The surface in question is a largely helical patch on the small ribosomal subunit protein bS20 from Spirochaetota, where acidic and basic side chains crowd around an exposed tyrosine. An antibody Fv covers it with loops from both chains.

Target sequence: MAIHKSVLKRERQTDVARLRNRIIKSKVHTAKLRLEQAIISKDKEDSYARLSTFMSEVDKSVKRGIFQRNKGARLKSRATKKVKIAFNEMLVK

Starting antibody: VH: EVQLVESGGGLIQPGGSLRLSCAASGLTISDYSMSWVRQAPGKGLEWVSVITRSGSTYYADSVKGRFTISRDNSKNTLYLQMNSLRAEDTAVYYCARIYNSIYSWGQGTLVTVSS VL: DIQMTQSPSSLSASVGDRVTITCQASQDVLFLLNWYQQKPGKAPKLLIYDASKLYTGVPSRFSGSGSGTDFTFTISSLQPEDIATYYCQQLFIHRRTFGQGTRLEIK

In silico complex, binder last:
Amino acid sequence: MAIHKSVLKRERQTDVARLRNRIIKSKVHTAKLRLEQAIISKDKEDSYARLSTFMSEVDKSVKRGIFQRNKGARLKSRATKKVKIAFNEMLVK
Amino acid sequence: EVQLVESGGGLIQPGGSLRLSCAASGLTISDYSMSWVRQAPGKGLEWVSVITRSGSTYYADSVKGRFTISRDNSKNTLYLQMNSLRAEDTAVYYCARIYNSIYSWGQGTLVTVSS
Amino acid sequence: DIQMTQSPSSLSASVGDRVTITCQASQDVLFLLNWYQQKPGKAPKLLIYDASKLYTGVPSRFSGSGSGTDFTFTISSLQPEDIATYYCQQLFIHRRTFGQGTRLEIK
Repeated sequence: MAIHKSVLKRERQTDVARLRNRIIKSKVHTAKLRLEQAIISKDKEDSYARLSTFMSEVDKSVKRGIFQRNKGARLKSRATKKVKIAFNEMLVK
Repeated sequence: EVQLVESGGGLIQPGGSLRLSCAASGLTISDYSMSWVRQAPGKGLEWVSVITRSGSTYYADSVKGRFTISRDNSKNTLYLQMNSLRAEDTAVYYCARIYNSIYSWGQGTLVTVSS
Repeated sequence: DIQMTQSPSSLSASVGDRVTITCQASQDVLFLLNWYQQKPGKAPKLLIYDASKLYTGVPSRFSGSGSGTDFTFTISSLQPEDIATYYCQQLFIHRRTFGQGTRLEIK
């Protein structure tokens, strides 16, 4: 009975962790899609605000151990570069 | 010529409601992010709200749940619905068009919330 | 939210002086920072956008520099018409907060 109870507790804790990690990954994916939509709509200010949100969700994923630190840094760097390229060349004359 | 003209300001009692309008000419408001910014008498500028090009809306914490930004594309007009008004909402309210970090401002409309 | 702190809150300078105003963000805002001039009874005017870009029609005596958290606004040679209050604003997140303002007066 004690062994059975400890196995059930570990199973519940594992299930909770899997769900939490899936939710965090989904938020990263959603933030990426929203960022891409803002870039396509050519909304510079919305794009940078969405970039900030994406970077925050990536940081949460790294803190939770879902992404390695180096992967998180690359994702943020690539997204920042994409936004800068999209809008650095659109100057008001 | 591009113009933004705010209207609908005035004197209102605490707890009252008021809707501000910002009529745009020389531009189509749905092509831009649009914002409300306010300034209490003798005080600094305070960002209030934005509606993005795609229609997402964001609010300052001080007004969230009480104020609603919207636009009517057929009238080319931006709105700010202000409910449950408080004395600290007393300010000149500016409408702004945002394009590539560039803010173009209206001339403002005064809202006074006082007994 | 990102807090924007301007320094100084007020200053007096003589015509021809070099004037420097700073703006510090509580976190990294990249280069997404605007500077505005506001005269009494008037709407703000954009002077500098994206930290360092001079808006069309703005005199070249106005300039901006910086990135990240520390930004500087400079008037190279103060003119009488530059009496105003100056604001910085970050545009990096949707809550586009302003600095508290710097009131500039002529001695």

The structures are models, and every verdict on binding is a prediction drawn from them, not a measurement. H: and L: mark the antibody's heavy and light chains, and residues without a prefix belong to the target. Numbering is sequential along each chain.

At the outset, the heavy chain makes hydrogen bonds along Ser41 to Glu45 and to Arg50. The light chain gathers hydrophobic side chains around Tyr48 and pairs L:Asp50 with Lys44. Each variant is compared with the best design so far, the parent sequence.

Problem: What happens when H:Ile102Leu in CDR-H3 is combined with L:Phe31Ile in CDR-L1?

Solution: The pair is predicted to impair binding and is dropped. H:102 has no lasting contact in either form. L:Phe31 rests against Tyr48, whereas isoleucine only grazes Glu89. Lost aromatic packing is a plausible cause, though the mutations are not separated.

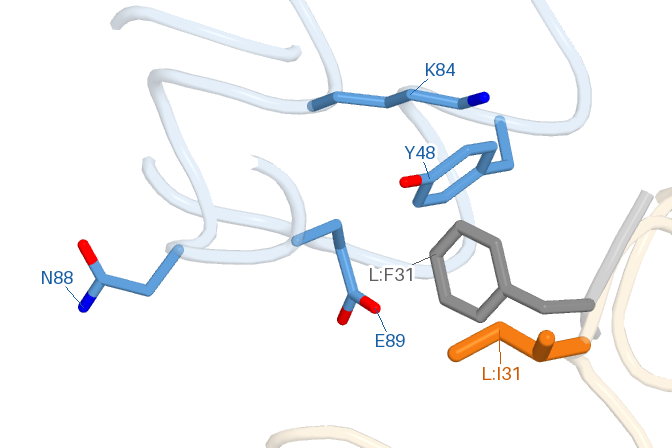
L:Phe31Ile is shown with the old side chain gray, the new one orange, and target Tyr48, Lys84, Asn88 and Glu89 blue. Throughout, dashed lines are the polar contacts of just the one model drawn; the text follows the consensus of the predictions, so the two can differ.

Problem: How does H:Asn100Leu in CDR-H3 fare?

Solution: It comes out behind in the prediction, so asparagine stays. Leucine packs against Lys44, where asparagine only brushes Lys44 and Glu45. Closer contact need not help: an amide may suit these charged neighbours better than a hydrocarbon.

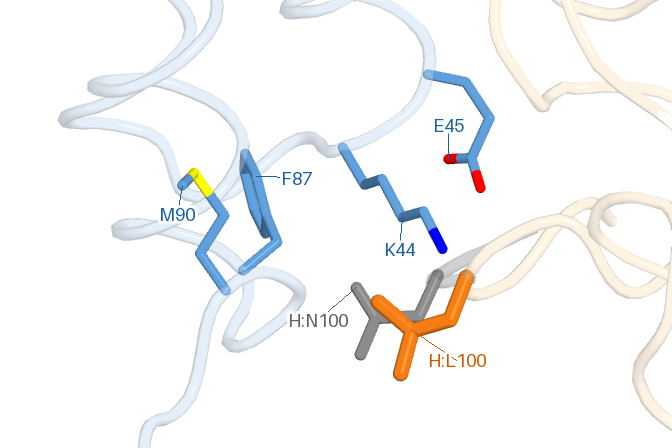
H:Asn100Leu is shown with target Lys44, Glu45, Phe87 and Met90.

Problem: What does shortening a CDR-L1 side chain with L:Leu33Val do?

Solution: It is predicted to improve binding and enters the parent sequence. Neither residue holds a contact with the target, so the contacts leave the gain unexplained.

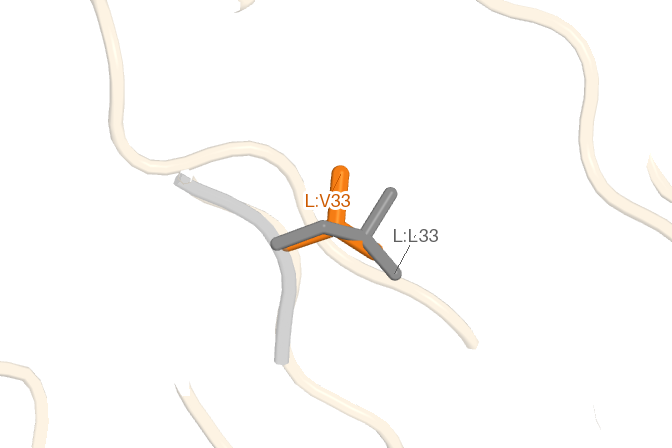
L:Leu33Val is shown with no target residue close enough to draw.

Problem: What of H:Ser33Lys in CDR-H1 together with L:Phe31Trp?

Solution: This variant falls far behind in the prediction and is discarded. Lysine replaces serine's hydrogen bond to Asp43 with salt bridges to Asp43 and Glu45. Tryptophan keeps Tyr48 but gives up the packing on Lys84 and Glu89 that phenylalanine has in this parent sequence. The antibody shifts, H:Thr52 leaves Asp46, and H:Arg53 loses hydrogen bonds to Lys42 and Asp43. The new salt bridges apparently cannot offset the disruption.

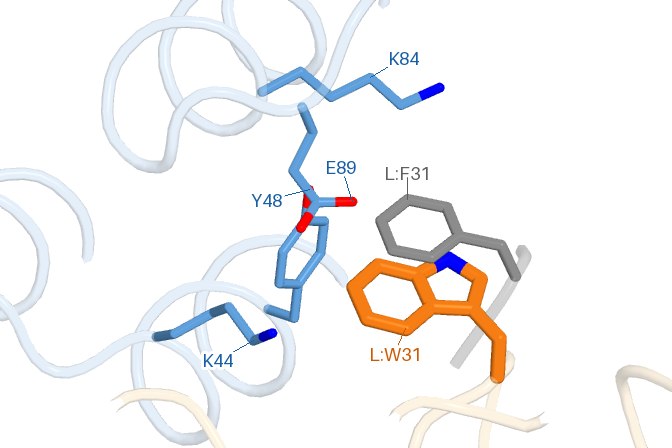
L:Phe31Trp is shown with target Lys44, Tyr48, Lys84 and Glu89.

Problem: How does CDR-L1 respond to the polar mutation L:Leu32Gln?

Solution: Predicted binding is impaired, and leucine remains. Glutamine lies against Tyr48 as leucine does, but neighbouring L:Phe31 loses its hold on that ring. The cost may therefore arise next door to the mutation.

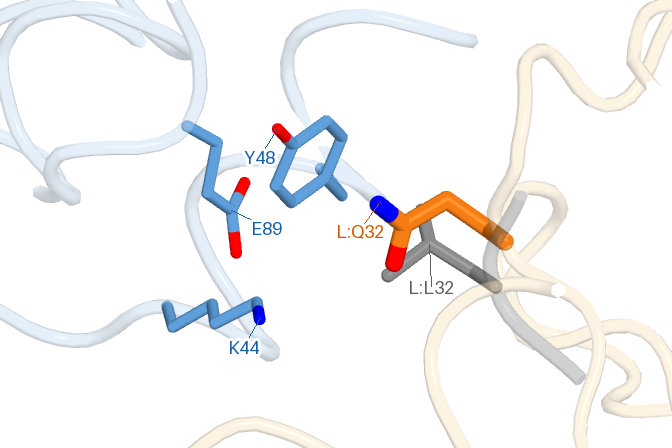
L:Leu32Gln is shown with target Lys44, Tyr48 and Glu89.

Problem: And what does L:Ile93Thr do in CDR-L3?

Solution: It comes out ahead in the prediction and is carried forward. Both side chains merely skim Ala49 and Ser52, so no new contact accounts for the gain. A small polar residue may simply sit more comfortably at this margin.

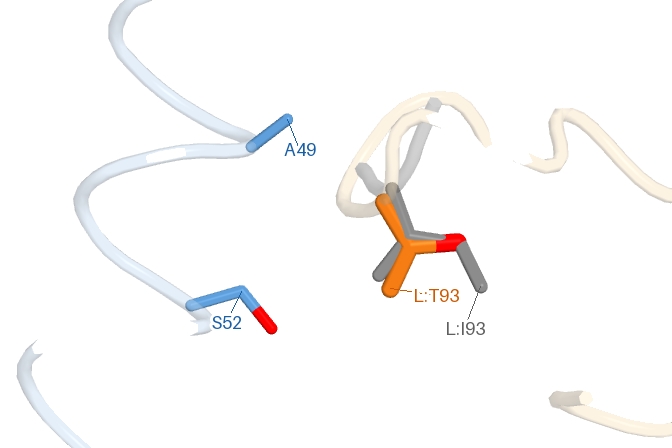
L:Ile93Thr is shown with target Ala49 and Ser52.

Problem: Suppose L:Phe31Trp is paired with H:Ile98His in CDR-H3. What follows?

Solution: The combination is predicted to impair binding, and neither mutation is kept. Isoleucine packs against Glu45, which histidine hardly reaches. Tryptophan retains Tyr48 and Lys84 but loses Glu89. Elsewhere, L:Phe92 leaves Leu51 and L:Arg96 releases the Glu45 backbone. Packing thins at both mutated sites, so either could be responsible.

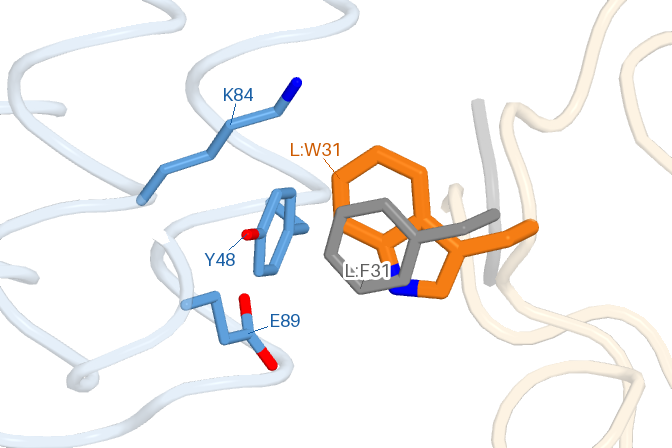
L:Phe31Trp is shown with target Tyr48, Lys84 and Glu89.

Problem: Where do H:Asn100Ser and the CDR-L3 mutation L:Leu91Ile leave the design?

Solution: They put it far behind in the prediction, and the parent sequence stands. H:Asn100 by now packs against Lys44 and bonds to Glu45 through its backbone, while serine only grazes Lys44. Isoleucine loses leucine's faint touch on Glu45. Other residues gain contacts with Glu45, but H:Ser33 and H:Arg53 lose hydrogen bonds to Asp43. Even conservative mutations seem able to unsettle this polar network.

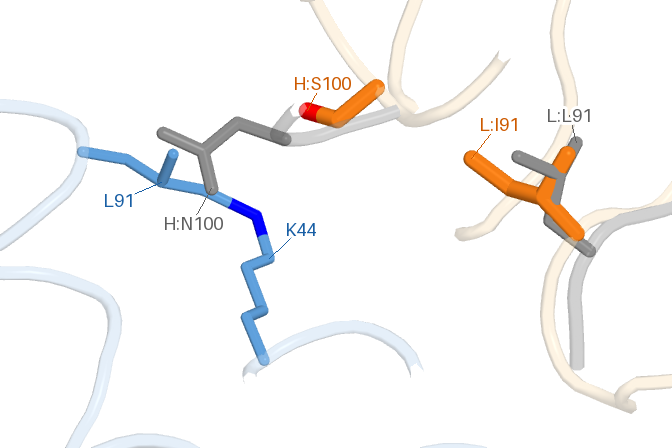
H:Asn100Ser and L:Leu91Ile are shown with the target's Lys44 and Leu91, the old binder overlaid on the new pose.

Problem: What is the effect of L:Tyr55His in CDR-L2?

Solution: Predicted binding is essentially unchanged, and tyrosine stays. Neither ring engages the target steadily, which probably explains the indifference.

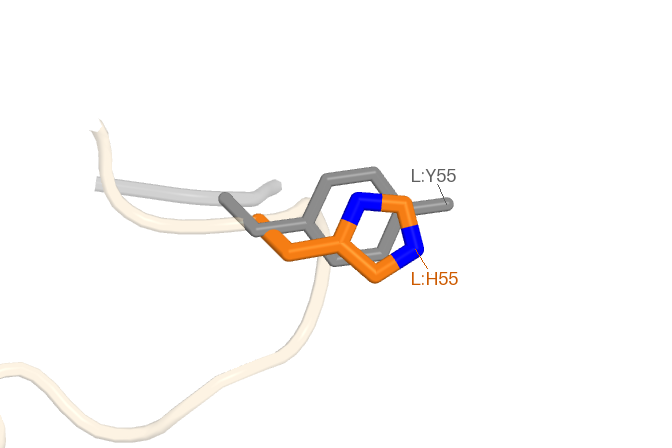
L:Tyr55His is shown with no target residue within drawing range.

Problem: What comes of exchanging a ring for a charge with L:Phe92Lys in CDR-L3?

Solution: It is predicted to impair binding greatly and is rejected. Phenylalanine spans Tyr48, Leu51 and Ser52, while lysine keeps only Ser52. Packing between H:Asn100 and Lys44, and between L:Phe31 and Lys84, also disappears. This hydrophobic part of the helix appears to need a broad nonpolar face, which a flexible, charged chain cannot supply.

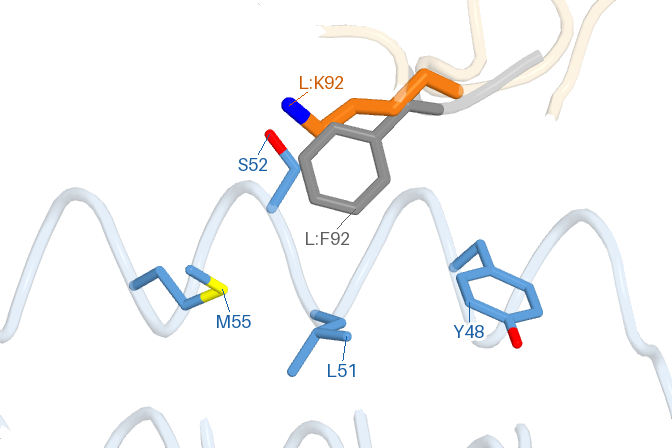
L:Phe92Lys is shown with target Tyr48, Leu51, Ser52 and Met55.

Problem: How does a charge fare in CDR-H3, with H:Ile102Arg?

Solution: The variant comes out about level in the prediction and is not adopted. Neither side chain settles on the target. L:Arg96 loses its hydrogen bond to the Glu45 backbone, at no evident cost here.

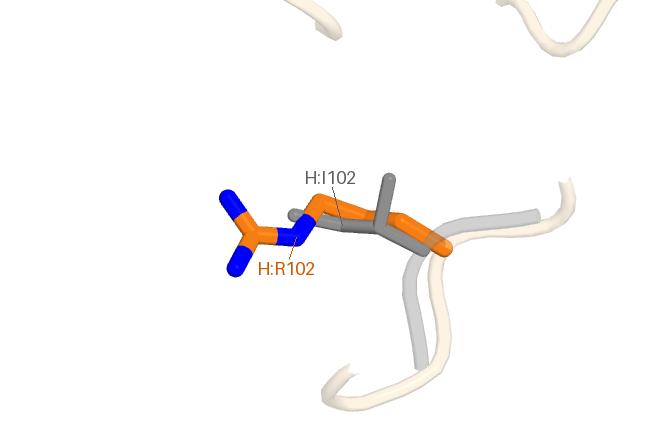
H:Ile102Arg is shown with no target residue near enough to include.

Problem: What results from H:Ser101Pro in CDR-H3 with L:Lys53Arg in CDR-L2?

Solution: Predicted binding is sharply impaired, and both are dropped. Serine hydrogen-bonds to Lys44 and, through its backbone, to Glu45. Proline, which has neither a hydroxyl nor a backbone NH, loses both bonds. Arginine loses lysine's slight contact with Glu89, and heavy-chain contacts reshuffle around Asp43 and Glu45. Proline is the likelier cause, although it is not tested alone.

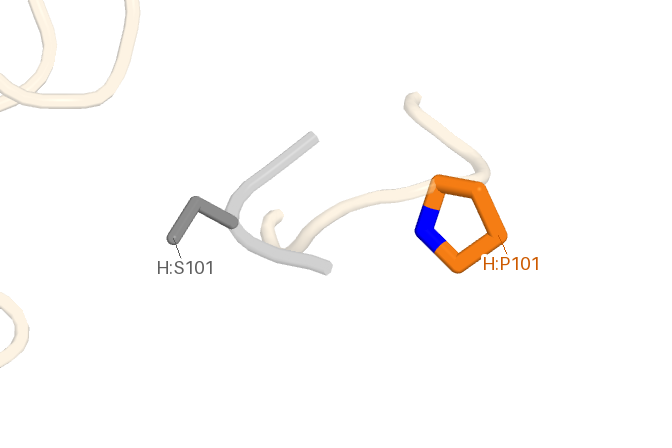
H:Ser101Pro is shown with the old binder overlaid on the new pose and no target residue close enough to draw.

Problem: What happens when H:Ser33Glu and L:Leu32Arg introduce opposite charges?

Solution: The pair comes out ahead in the prediction, and both join the parent sequence. Arginine preserves leucine's packing on Tyr48 and adds a salt bridge to Glu45, despite approaching the positive Lys44. Glutamate trades serine's bond to Asp43 for packing against Glu45. H:Ser56 gains a hydrogen bond to Arg50 and the L:Phe92 backbone gains one to Ser52, while H:Thr52 and H:Arg53 give up some contacts. Arginine's long stem and charged tip may offer what glutamine does not, but the gain belongs to the pair.

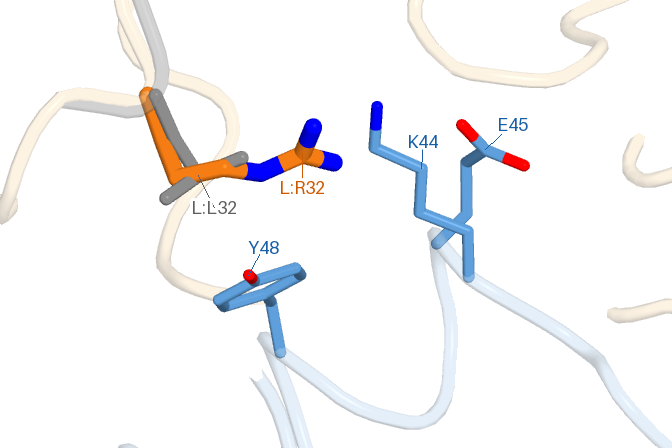
L:Leu32Arg is shown with target Lys44, Glu45 and Tyr48.

Problem: How does L:Arg96Phe in CDR-L3 compare?

Solution: It is predicted to impair binding, so arginine is retained. Phenylalanine cannot reproduce the hydrogen bond to the Glu45 backbone and only brushes that residue. H:Ser56 and H:Tyr58 also let go of Arg50, and H:Glu33 leaves Glu45 and sits near the like-charged Asp43. These wider changes may matter as much as the local bond.

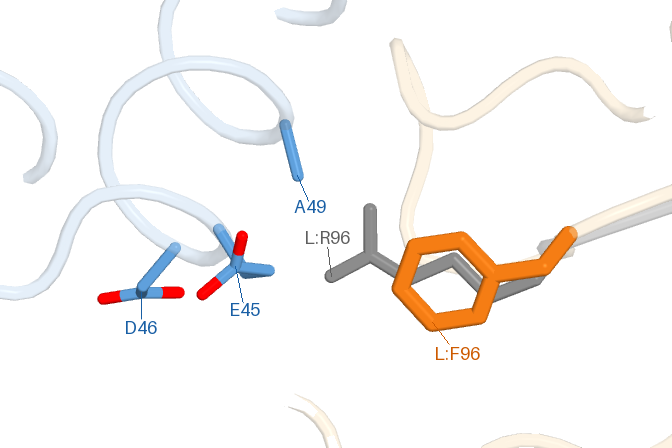
L:Arg96Phe is shown with target Glu45, Asp46 and Ala49.

Problem: What about leucine in both CDR3 loops, through H:Ile98Leu and L:Arg96Leu?

Solution: The variant comes out behind in the prediction and is set aside. H:98 packs against Glu45 either way, but leucine at L:96 loses touch with the target. The hydrogen bonds to Arg50 vanish again, along with the one to Ser52. The resemblance to the previous variant points toward the missing arginine, without clearing H:Ile98Leu.

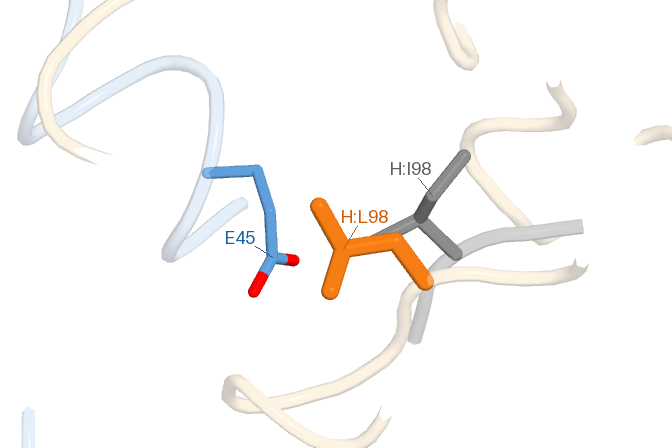
H:Ile98Leu is shown with target Glu45.

Problem: What does exchanging one basic residue for another, H:Arg53Lys, do in CDR-H2?

Solution: The prediction hardly moves, and the parent sequence keeps arginine. Arginine bonds to the Ser41 backbone and leans on Asp43, whereas lysine only skims both. Those contacts seem to contribute little at this stage.

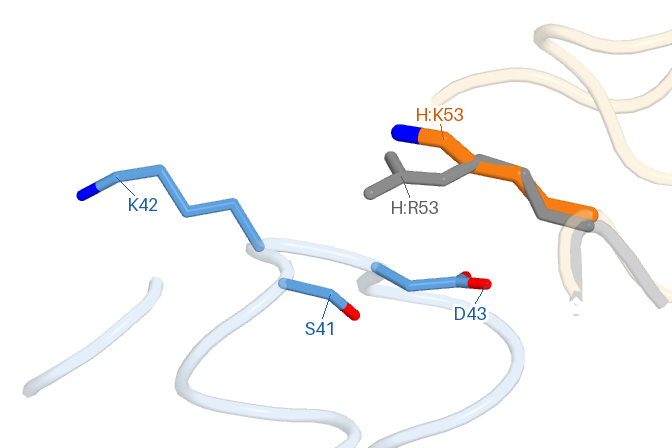
H:Arg53Lys is shown with target Ser41, Lys42 and Asp43.

Problem: How do H:Arg53His and the CDR-L3 mutation L:His94Trp behave together?

Solution: They land far behind in the prediction, and neither is kept. Histidine at H:53 loses Ser41 and scarcely reaches Asp43. L:His94 hydrogen-bonds to Asp46 and packs against Ala49 and Arg50, while tryptophan only packs against Asp46 and Ala49. The heavy-chain bonds to Arg50 and the L:Arg32 salt bridge also break. Since weakened H:53 contacts are tolerated with lysine, the bulky tryptophan is the stronger suspect, though unproven.

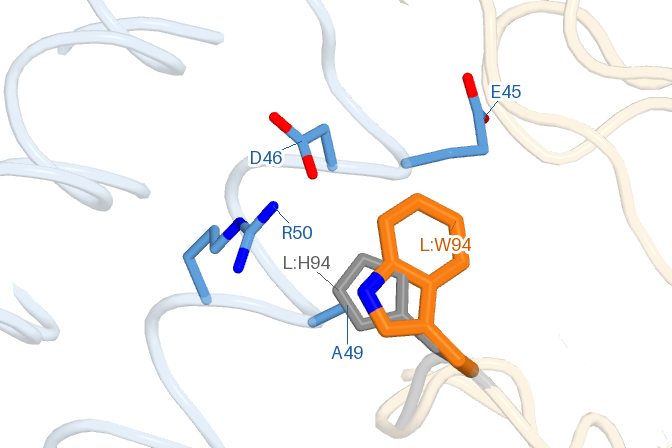
L:His94Trp is shown with target Glu45, Asp46, Ala49 and Arg50.

The best design overall carries H:Ser33Glu, L:Leu32Arg, L:Leu33Val and L:Ile93Thr. It comes out far ahead of the starting antibody in the prediction, with a confidently modelled interface.

Final antibody: VH: EVQLVESGGGLIQPGGSLRLSCAASGLTISDYEMSWVRQAPGKGLEWVSVITRSGSTYYADSVKGRFTISRDNSKNTLYLQMNSLRAEDTAVYYCARIYNSIYSWGQGTLVTVSS VL: DIQMTQSPSSLSASVGDRVTITCQASQDVLFRVNWYQQKPGKAPKLLIYDASKLYTGVPSRFSGSGSGTDFTFTISSLQPEDIATYYCQQLFTHRRTFGQGTRLEIK

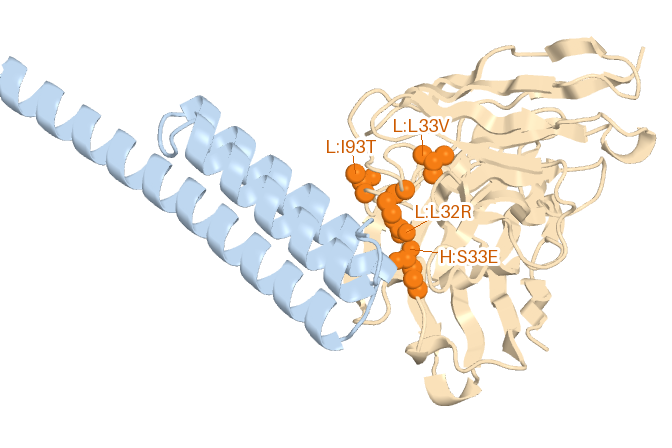
The whole final complex is shown with the target pale blue, the binder pale orange and the mutated side chains as orange spheres.

What, then, does this target want from a binder? Around Tyr48, the predictions favor nonpolar cover, most clearly phenylalanine at L:92, which also reaches Leu51 and Ser52. They lean toward phenylalanine at L:31 too, although its replacements are tested only in pairs.

Around Lys44 and Glu45, they favor polar partners: H:Asn100, H:Ser101 and L:Arg96, supported by H:Ile98 and L:Asp50, plus L:Arg32 in combination with H:Glu33. Asp46 and Arg50 are served by L:His94, with H:Ser56 and H:Tyr58 hydrogen-bonding to Arg50. The smaller L:Val33 and L:Thr93 are preferred despite little or no contact, while H:53, H:102 and L:55 each tolerate a substitution.

The predictions argue against lysine at L:92, glutamine at L:32 and hydrophobic replacements at H:100 or L:96, and less certainly against proline at H:101 or tryptophan at L:31 or L:94. A new contact is worth judging by what it displaces elsewhere in the modelled interface.